# Fitting a minibinder to the strands of CheD

An exposed strand poses a double chemical problem: its backbone needs hydrogen-bond partners in register, while its mixed oily and charged side chains need suitable neighbours. Here an 83-residue minibinder meets such strands on the probable chemoreceptor glutamine deamidase CheD of Stenotrophomonas maltophilia.

Target sequence: MNASLRTDDVMRYQDARFKTIAAKLLPTQYLVVDDTTALTTTLGSCVAACLRDPVLKIGGMNHFLLPEGNAGDGAPARYGSYAMELLINDMLKRGAHRKRIEAKVFGGANVLKGFTSNPVGTRNAEFVRQYLQAEHIPIIAEDLCGIHPRKIWFFADTGRVVVQRLPHAHEAEVAATESAVRARLSKAPVTGGVELFE

Starting binder: DEPELRLVRARARPRGLELVARPTARSSETEVRATSPRGRPRSARVRAGRFVARVRRLRSGVYEVEVRDRGRFVASRRVRLAR

Folding the sequences together gives this model.
Amino acid sequence: MNASLRTDDVMRYQDARFKTIAAKLLPTQYLVVDDTTALTTTLGSCVAACLRDPVLKIGGMNHFLLPEGNAGDGAPARYGSYAMELLINDMLKRGAHRKRIEAKVFGGANVLKGFTSNPVGTRNAEFVRQYLQAEHIPIIAEDLCGIHPRKIWFFADTGRVVVQRLPHAHEAEVAATESAVRARLSKAPVTGGVELFE
Amino acid sequence: DEPELRLVRARARPRGLELVARPTARSSETEVRATSPRGRPRSARVRAGRFVARVRRLRSGVYEVEVRDRGRFVASRRVRLAR
């Protein structure tokens, strides 16, 4: 007899390379930490914003992509803004100071072949740059676009991000995962009700 | 490469819910443990040759599901189980 099983929380594991707990973020997830936990994610066309208050050593990371939008509408940008607002607001709730937050951004690779005019990865990368500029959050490092998936580890205590380019063999799996998420987001409208705190 | 904890399915049984889990870490001492705020922790070892653990007698609710190997933490995730 079947029972219901739901798992939408962040997976944690003991990371042998960095000898600390790592929290693995899937598309649409975010997490804020103030300890030695490594925030890790795998990025094809999606982007990660790694935000940090360097004084309090509070850091957060998200993993998002823009859904498909109708021509000329603002729905993809509204979703992207919502994803960024969730992360920023959780950092502020934990005591981060808005004017000290700095960013490092990663992802936006063009891993899918066939469409070269305004690729999905480039649109995601453009969005995150424009959002952070409009919010006056300085981008102090970036590794965006290109053609290879990346795995990253972000450490709130030091501010370092380790970037590992993944082999070609991972491209199809990453792309399939991202495509499924993008399709799901395109069917579900963004619900408002989150505001940035100051 | 990295440790994972795949949650395969949940089933309703006469004595409670059964959670079937498949951790990637597989030694002779790999154990899956489900903990909730309301009940006793329940656990099961990964059986040789089967690659799954079956954690039984669970109530509906939210669980922290951990995999441990030789008593050491390997991976965890949070799940909601319901009939």

All structures and binding changes here are computed, not measured. Each candidate modifies the template, meaning the best design so far. Residues belong to the binder unless labelled as the target's.

## Candidate 1

The substitutions are E to R at position 2, V to L at 74 and A to R at 82. Loop residue E2 forms salt bridges with target K24 and K151; V74 and A82 pair backbones with target Q14 and S4. On a budget reserved for improved binding, does this candidate qualify?

Prediction: It doesn't; computed binding goes down. No reliable pose emerges. Arginine may be repelled by the lysines, though its effect is not isolated.

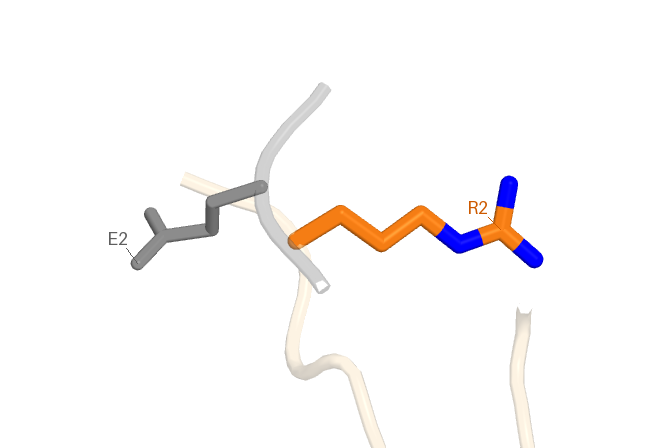
E to R at position 2, old binder overlaid on the new pose, with old side chain gray, new orange, and target residues, blue elsewhere, too distant to draw. These views use one predicted model apiece and draw its polar contacts as dashes; a bond that most other predictions lack is treated as absent in the text.

## Candidate 2

This candidate changes T to S at position 35, V to L at 52 and A to T at 82. Of these strand residues, only A82 holds the target, at its S4. Would the binder lose grip?

Prediction: Yes, its modelled grip loosens. T82 adds a hydrogen bond to target S4, but E2 loses its hydrogen bond to target Y13 and packing against target Y13 and K24, perhaps outweighing the gain.

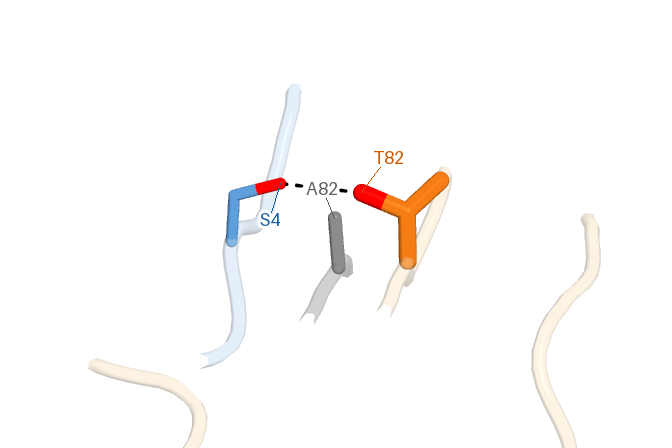
A to T at position 82, with target S4.

## Candidate 3

Here the changes are E to A at position 4, A to P at 12 and A to R at 82. E4 forms a salt bridge with target K24; A12 and A82 pair with target M1 and S4. Is this binder stronger than the template?

Prediction: No, it is expected to be weaker. R82 keeps its backbone bond, and P12 rests against target M1, N2 and A3. However, the salt bridge and position 12's backbone bond disappear, plausibly because alanine lacks charge and proline lacks an amide hydrogen.

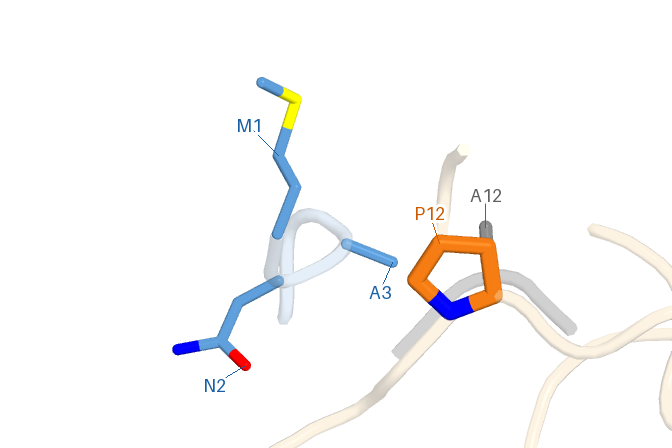
A to P at position 12, with target M1, N2 and A3.

## Candidate 4

Take E to D at position 2, V to Y at 74 and S to E at 76. E2 contacts target Y13, K24 and K151; V74 and S76 pair with target Q14 and R12. Claim: this beats the template. Agree or disagree?

Prediction: Disagree; modelled binding is far worse. Without a dependable pose, aspartate's shorter reach and disturbed strand pairing remain guesses.

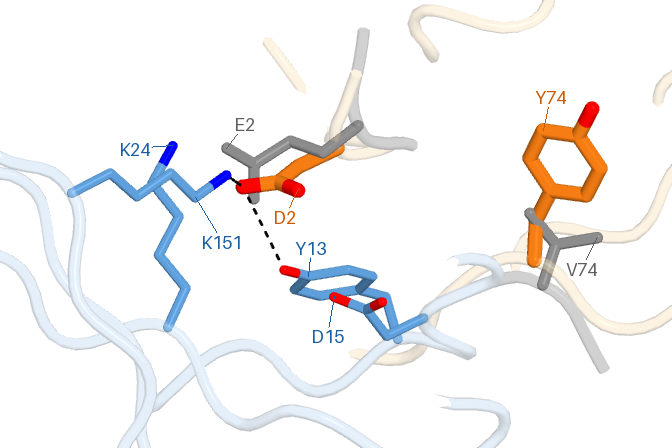
E to D at position 2 and V to Y at 74, with target Y13, D15, K24 and K151.

## Candidate 5

Consider V to L at position 8, T to S at 35 and A to T at 82. V8 grazes target L5, T35 has no steady contact, and A82 pairs with target S4. Does affinity fall?

Prediction: Yes, computed affinity seems to decrease. L8 packs against target L5 and T82 adds a hydrogen bond to target S4. E2 loses the same contacts as in candidate 2, a possible cause.

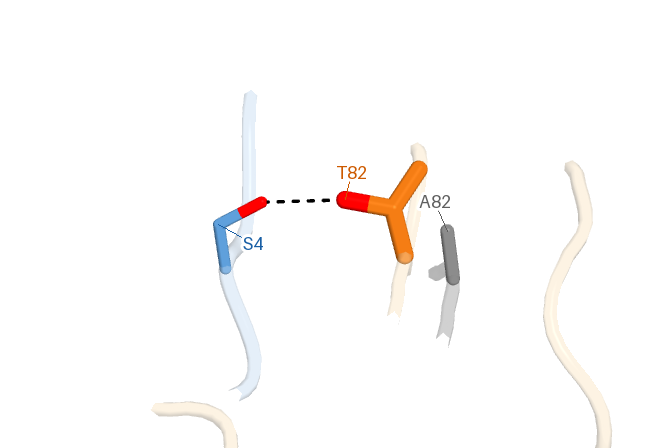
A to T at position 82, with target S4.

## Candidate 6

The substitutions are A to E at position 10, F to I at 73 and A to I at 82. A10 and A82 pair with target A3 and S4; F73 lies against target Y13 and I21. Does the binder bind better?

Prediction: No, far worse in the model, with no trustworthy pose. Removing an aromatic ring or putting charge in a snug position could each contribute.

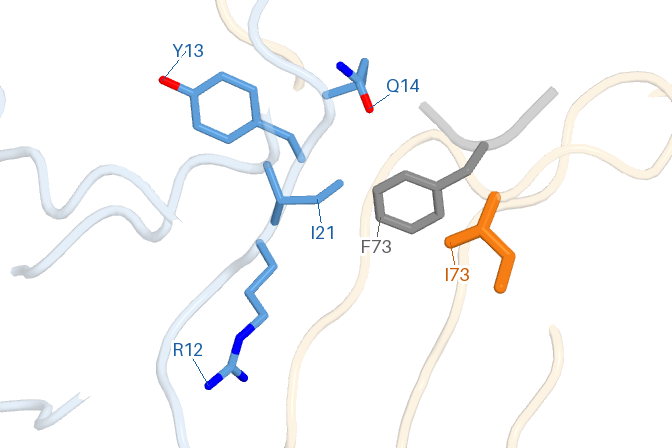
F to I at position 73, with target R12, Y13, Q14 and I21.

## Candidate 7

This candidate combines V to L at position 8, R to V at 26 and A to T at 82. V8 brushes target L5, loop residue R26 has no lasting contact, and A82 pairs with target S4. Does it qualify for an improvements-only budget?

Prediction: It qualifies; computed binding rises slightly, and it becomes the template. The pose shifts, leaving none of the new residues in steady contact. Binder L5 meets target M11, while E4 loses its bridge to target K24. These contacts do not explain the gain.

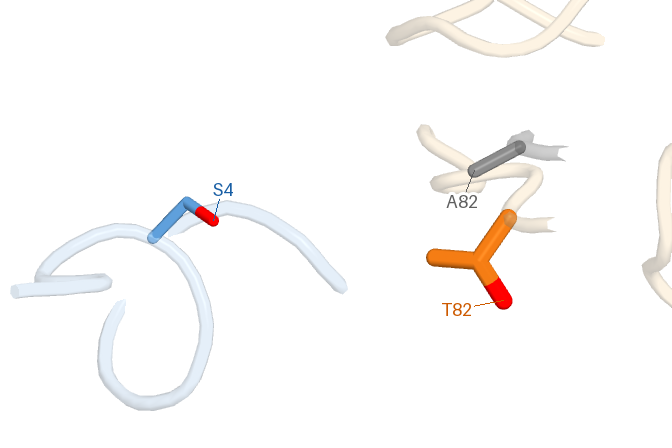
A to T at position 82, with target S4.

## Candidate 8

Take S to P at position 60, V to L at 74 and S to E at 76. Loop residue S60 lacks steady contact; V74 and S76 pair with target Q14 and R12. Would the binder lose grip?

Prediction: Yes, its modelled grip loosens greatly, and its placement is uncertain. Side chains influence backbone shape, so the strand substitutions may upset pairing, though proline could also distort the fold.

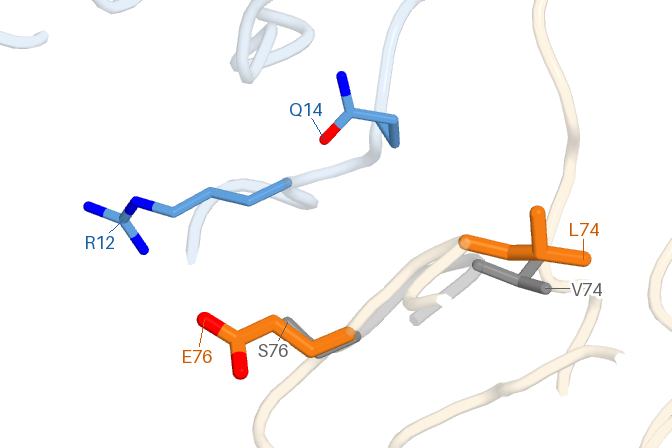
V to L at position 74 and S to E at 76, with target R12 and Q14.

## Candidate 9

The changes are R to T at position 50, in a loop, plus F to G at 51 and Y to H at 63, in strands. None steadily touches the target. Is this binder stronger than the template?

Prediction: Yes, it is modelled as stronger and becomes the template. The new residues stay off the interface, but the pose shifts: L7 packs against target L5, and A10 against target A3 and L5. The substitutions may indirectly seat the first strand better.

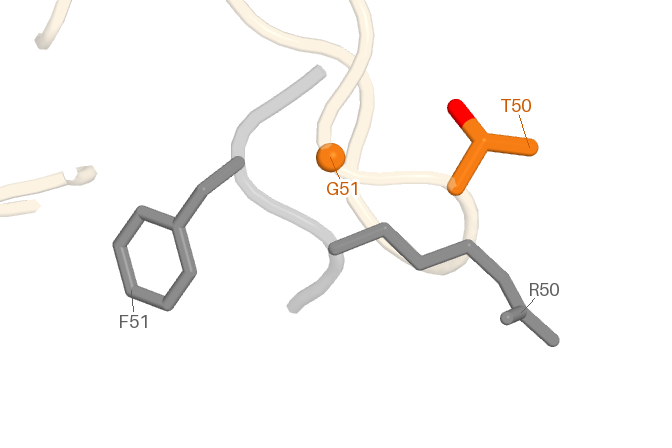
R to T at position 50 and F to G at 51, with no target residue in range.

## Candidate 10

Consider P to L at position 3, S to W at 76 and R to Y at 77. P3 touches target Y13, S76 pairs with target R12, and R77 contacts target T7 and M11. Claim: this binds better. Agree or disagree?

Prediction: Disagree; it is expected to bind far worse. No convincing pose forms. Two adjacent aromatic rings may crowd the pairing strand, and losing proline may loosen the loop.

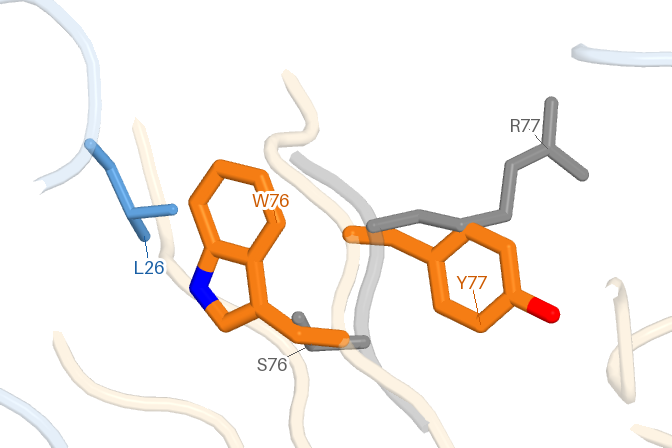
S to W at position 76 and R to Y at 77, old binder overlaid on the new pose, with target L26.

## Candidate 11

This candidate changes E to R at position 2, S to E at 76 and T to R at 82. E2 bridges target K24 and K151; S76 and T82 hydrogen-bond to target R12 and S4. Does affinity fall?

Prediction: Yes, computed affinity seems to drop sharply. The pose is unresolved, so charge reversal beside the lysines is only one suspect.

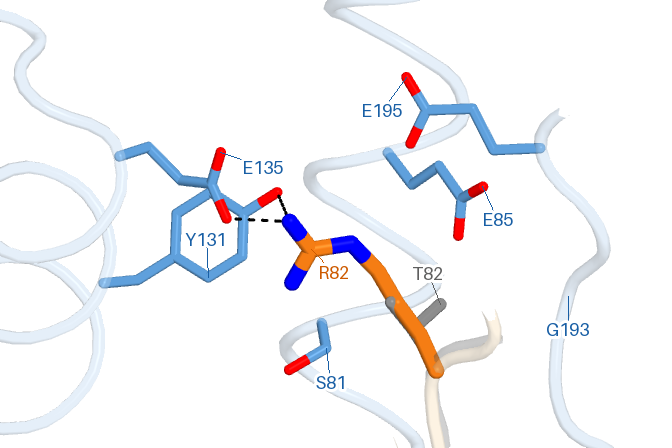
T to R at position 82, old binder overlaid on the new pose, with target residues including E85, Y131, E135 and E195.

## Candidate 12

The substitutions are V to I at position 20 and P to A at 23, in the second strand, and S to P at loop position 28. None makes steady target contact. Does the binder bind better?

Prediction: Yes, better in the model, and this becomes the template. Unchanged contacts offer no explanation. Proline generally suits loops better than strands, so the fold may be steadier.

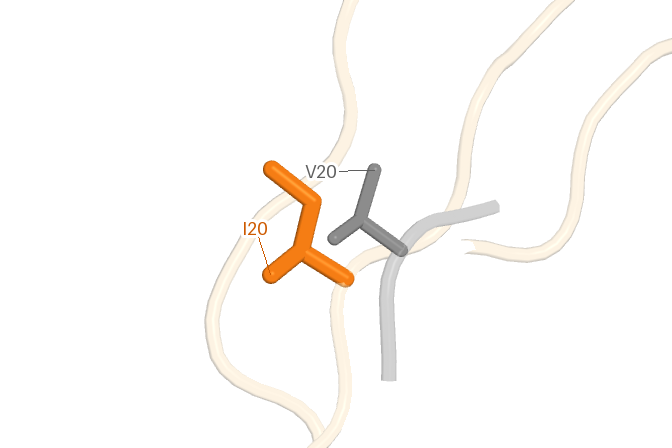
V to I at position 20, with no target residue nearby.

## Candidate 13

Take A to K at position 25, T to S at 35 and A to R at 48. Both alanines sit in loops, and all three lack steady target contact. With budget only for gains, does this qualify?

Prediction: It doesn't; computed binding is about flat, and the template stays. R77 loses packing against target M11, but the new residues hold nothing on the target, which may be why little changes.

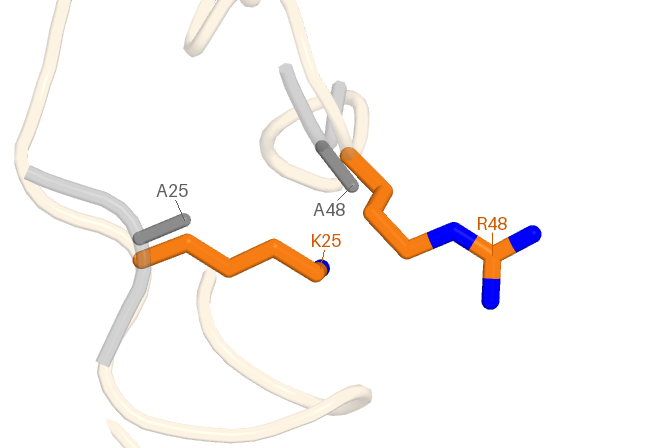
A to K at position 25 and A to R at 48, with no target residue nearby.

## Candidate 14

Here A to K at position 25 and T to S at 35 accompany V to L at 52. None of the old residues steadily meets the target. Would the binder lose grip?

Prediction: No, its modelled grip tightens, and all three enter the template. No new contact explains this. Comparison with candidate 13 hints at L52, but it also appears in the lower-ranked candidate 2, so context probably matters.

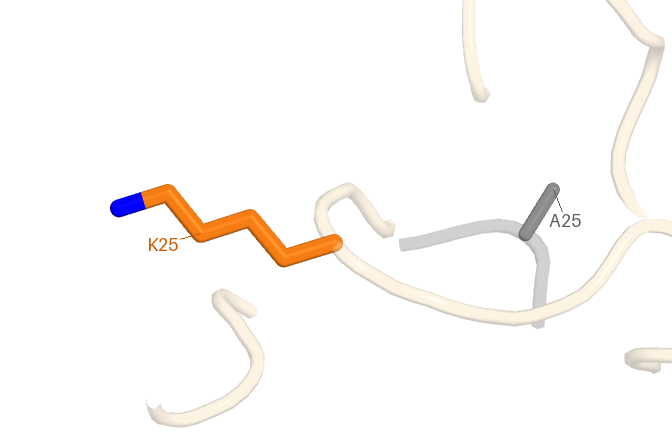
A to K at position 25, old binder overlaid on the new pose, with no target residue in range.

## Candidate 15

Consider P to L at position 3, L to M at 81 and T to S at 82. P3 and L81 pack against target Y13 and L5 respectively; T82 hydrogen-bonds to target S4. Is this binder stronger?

Prediction: No, it is expected to be far weaker. L3 still meets target Y13, but M81 only skims target S4 and L5, S82 keeps just its backbone bond, and E2 loses packing against target Y13 and K24. Both ends of the binder probably fit less well.

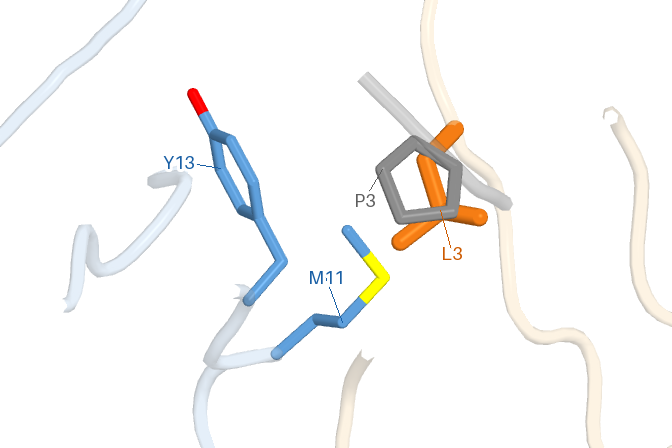
P to L at position 3, with target M11 and Y13.

## Candidate 16

The changes are E to A at position 4 and A to V at both 10 and 12. E4 bridges target K24; A10 and A12 pair with target A3 and M1. Claim: this beats the template. Agree or disagree?

Prediction: Disagree; modelled binding is far worse. Both valines touch the target, but their backbone bonds vanish, as does position 4's salt bridge. Branched side chains may push the strands apart, and new bridges from binder R6 to target E195 and E198 apparently cannot compensate.

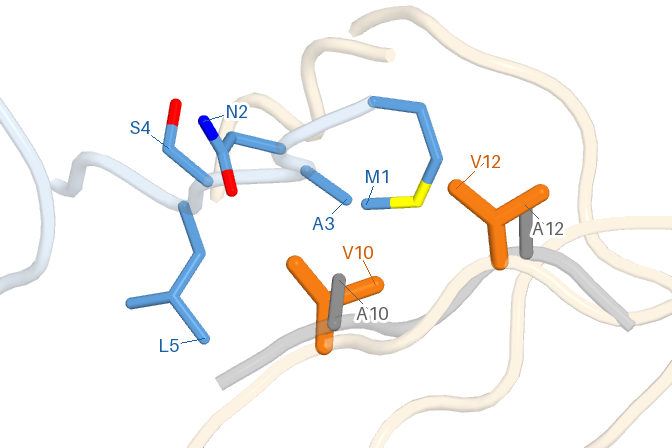
A to V at positions 10 and 12, with target M1 through L5.

## Candidate 17

This candidate changes E to V at position 2, R to K at 11 and R to H at 77. E2 bridges target K24 and K151, R11 grazes target M1 and A3, and R77 contacts target T7 and M11. Does affinity fall?

Prediction: Yes, computed affinity seems to fall steeply. K11 remains peripheral and H77 adds contacts with target D9 and V10, but V2 merely brushes target K24. Although D1 takes over both salt bridges, P3 leaves target Y13, suggesting a displaced loop.

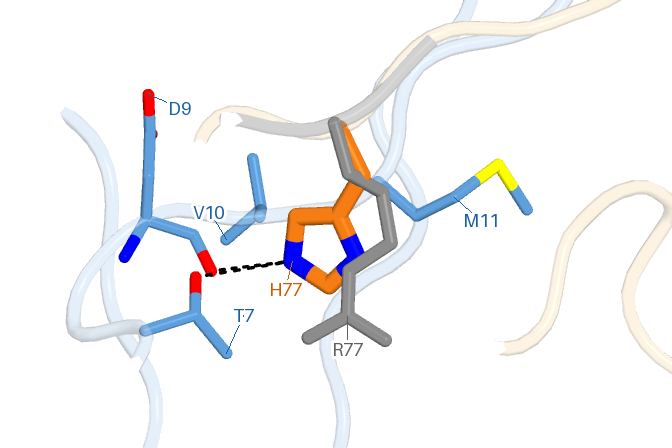
R to H at position 77, with target T7, D9, V10 and M11.

## Candidate 18

Take A to F at position 10, S to D at 76 and R to D at 80. The old residues pair with target A3, R12 and R6 respectively. Does the binder bind better?

Prediction: No, far worse in the model. D76 keeps its backbone bond and bridges target R6 and R12, but the pose shifts, F10 meets target F197, and positions 10, 12 and 80 lose their pairing. Those lost bonds probably outweigh the added attraction.

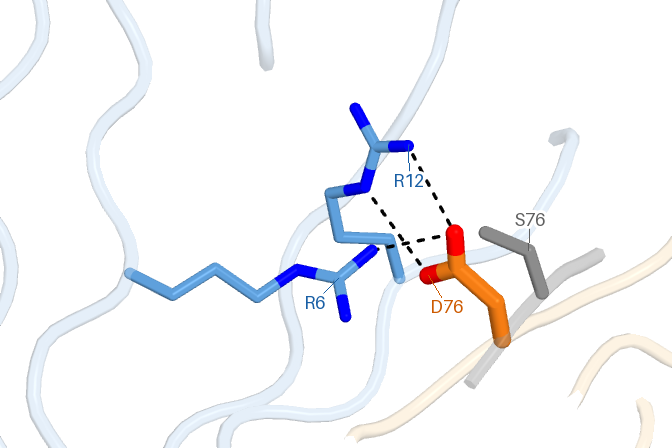
S to D at position 76, with target R6 and R12.

## What the target asks of a binder

The best design is candidate 14, which also carries the substitutions of candidates 7, 9 and 12. It is predicted to bind far better than the start, with a confidently modelled interface.

Final binder: DEPELRLLRARARPRGLELIARATKVSPETEVRASSPRGRPRSARVRAGTGLARVRRLRSGVHEVEVRDRGRFVASRRVRLTR

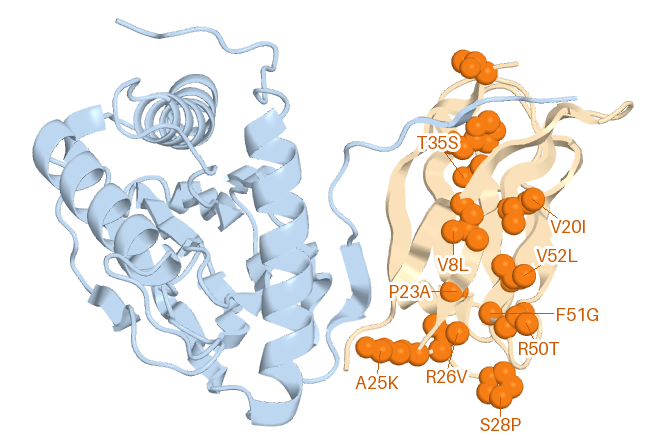
The final complex, target pale blue and binder pale orange, with side chains that differ from the start as orange spheres.

The predictions favor intact backbone pairing: A10 and A12 with target A3 and M1, and V74, S76, R80 and T82 with target Q14, R12, R6 and S4. Small side chains appear to suit positions 10, 12 and 76, while threonine at 82 offers an extra hydrogen bond.

They also favor nonpolar cover, from V79 and L81 over target L5 and from P3, aromatic F73 and A75 around target Y13. Glutamate at 2 complements target K24 and K151, glutamate at 4 also engages target K24, and R77 reaches target T7 and M11.

The predicted gains come mostly from substitutions outside the interface. Since all were tried in groups, individual effects remain inferences. On that footing, the predictions favor refining the supporting fold while avoiding loss of the glutamates, bulk or proline at the paired alanines, and new contacts bought at the cost of backbone bonds.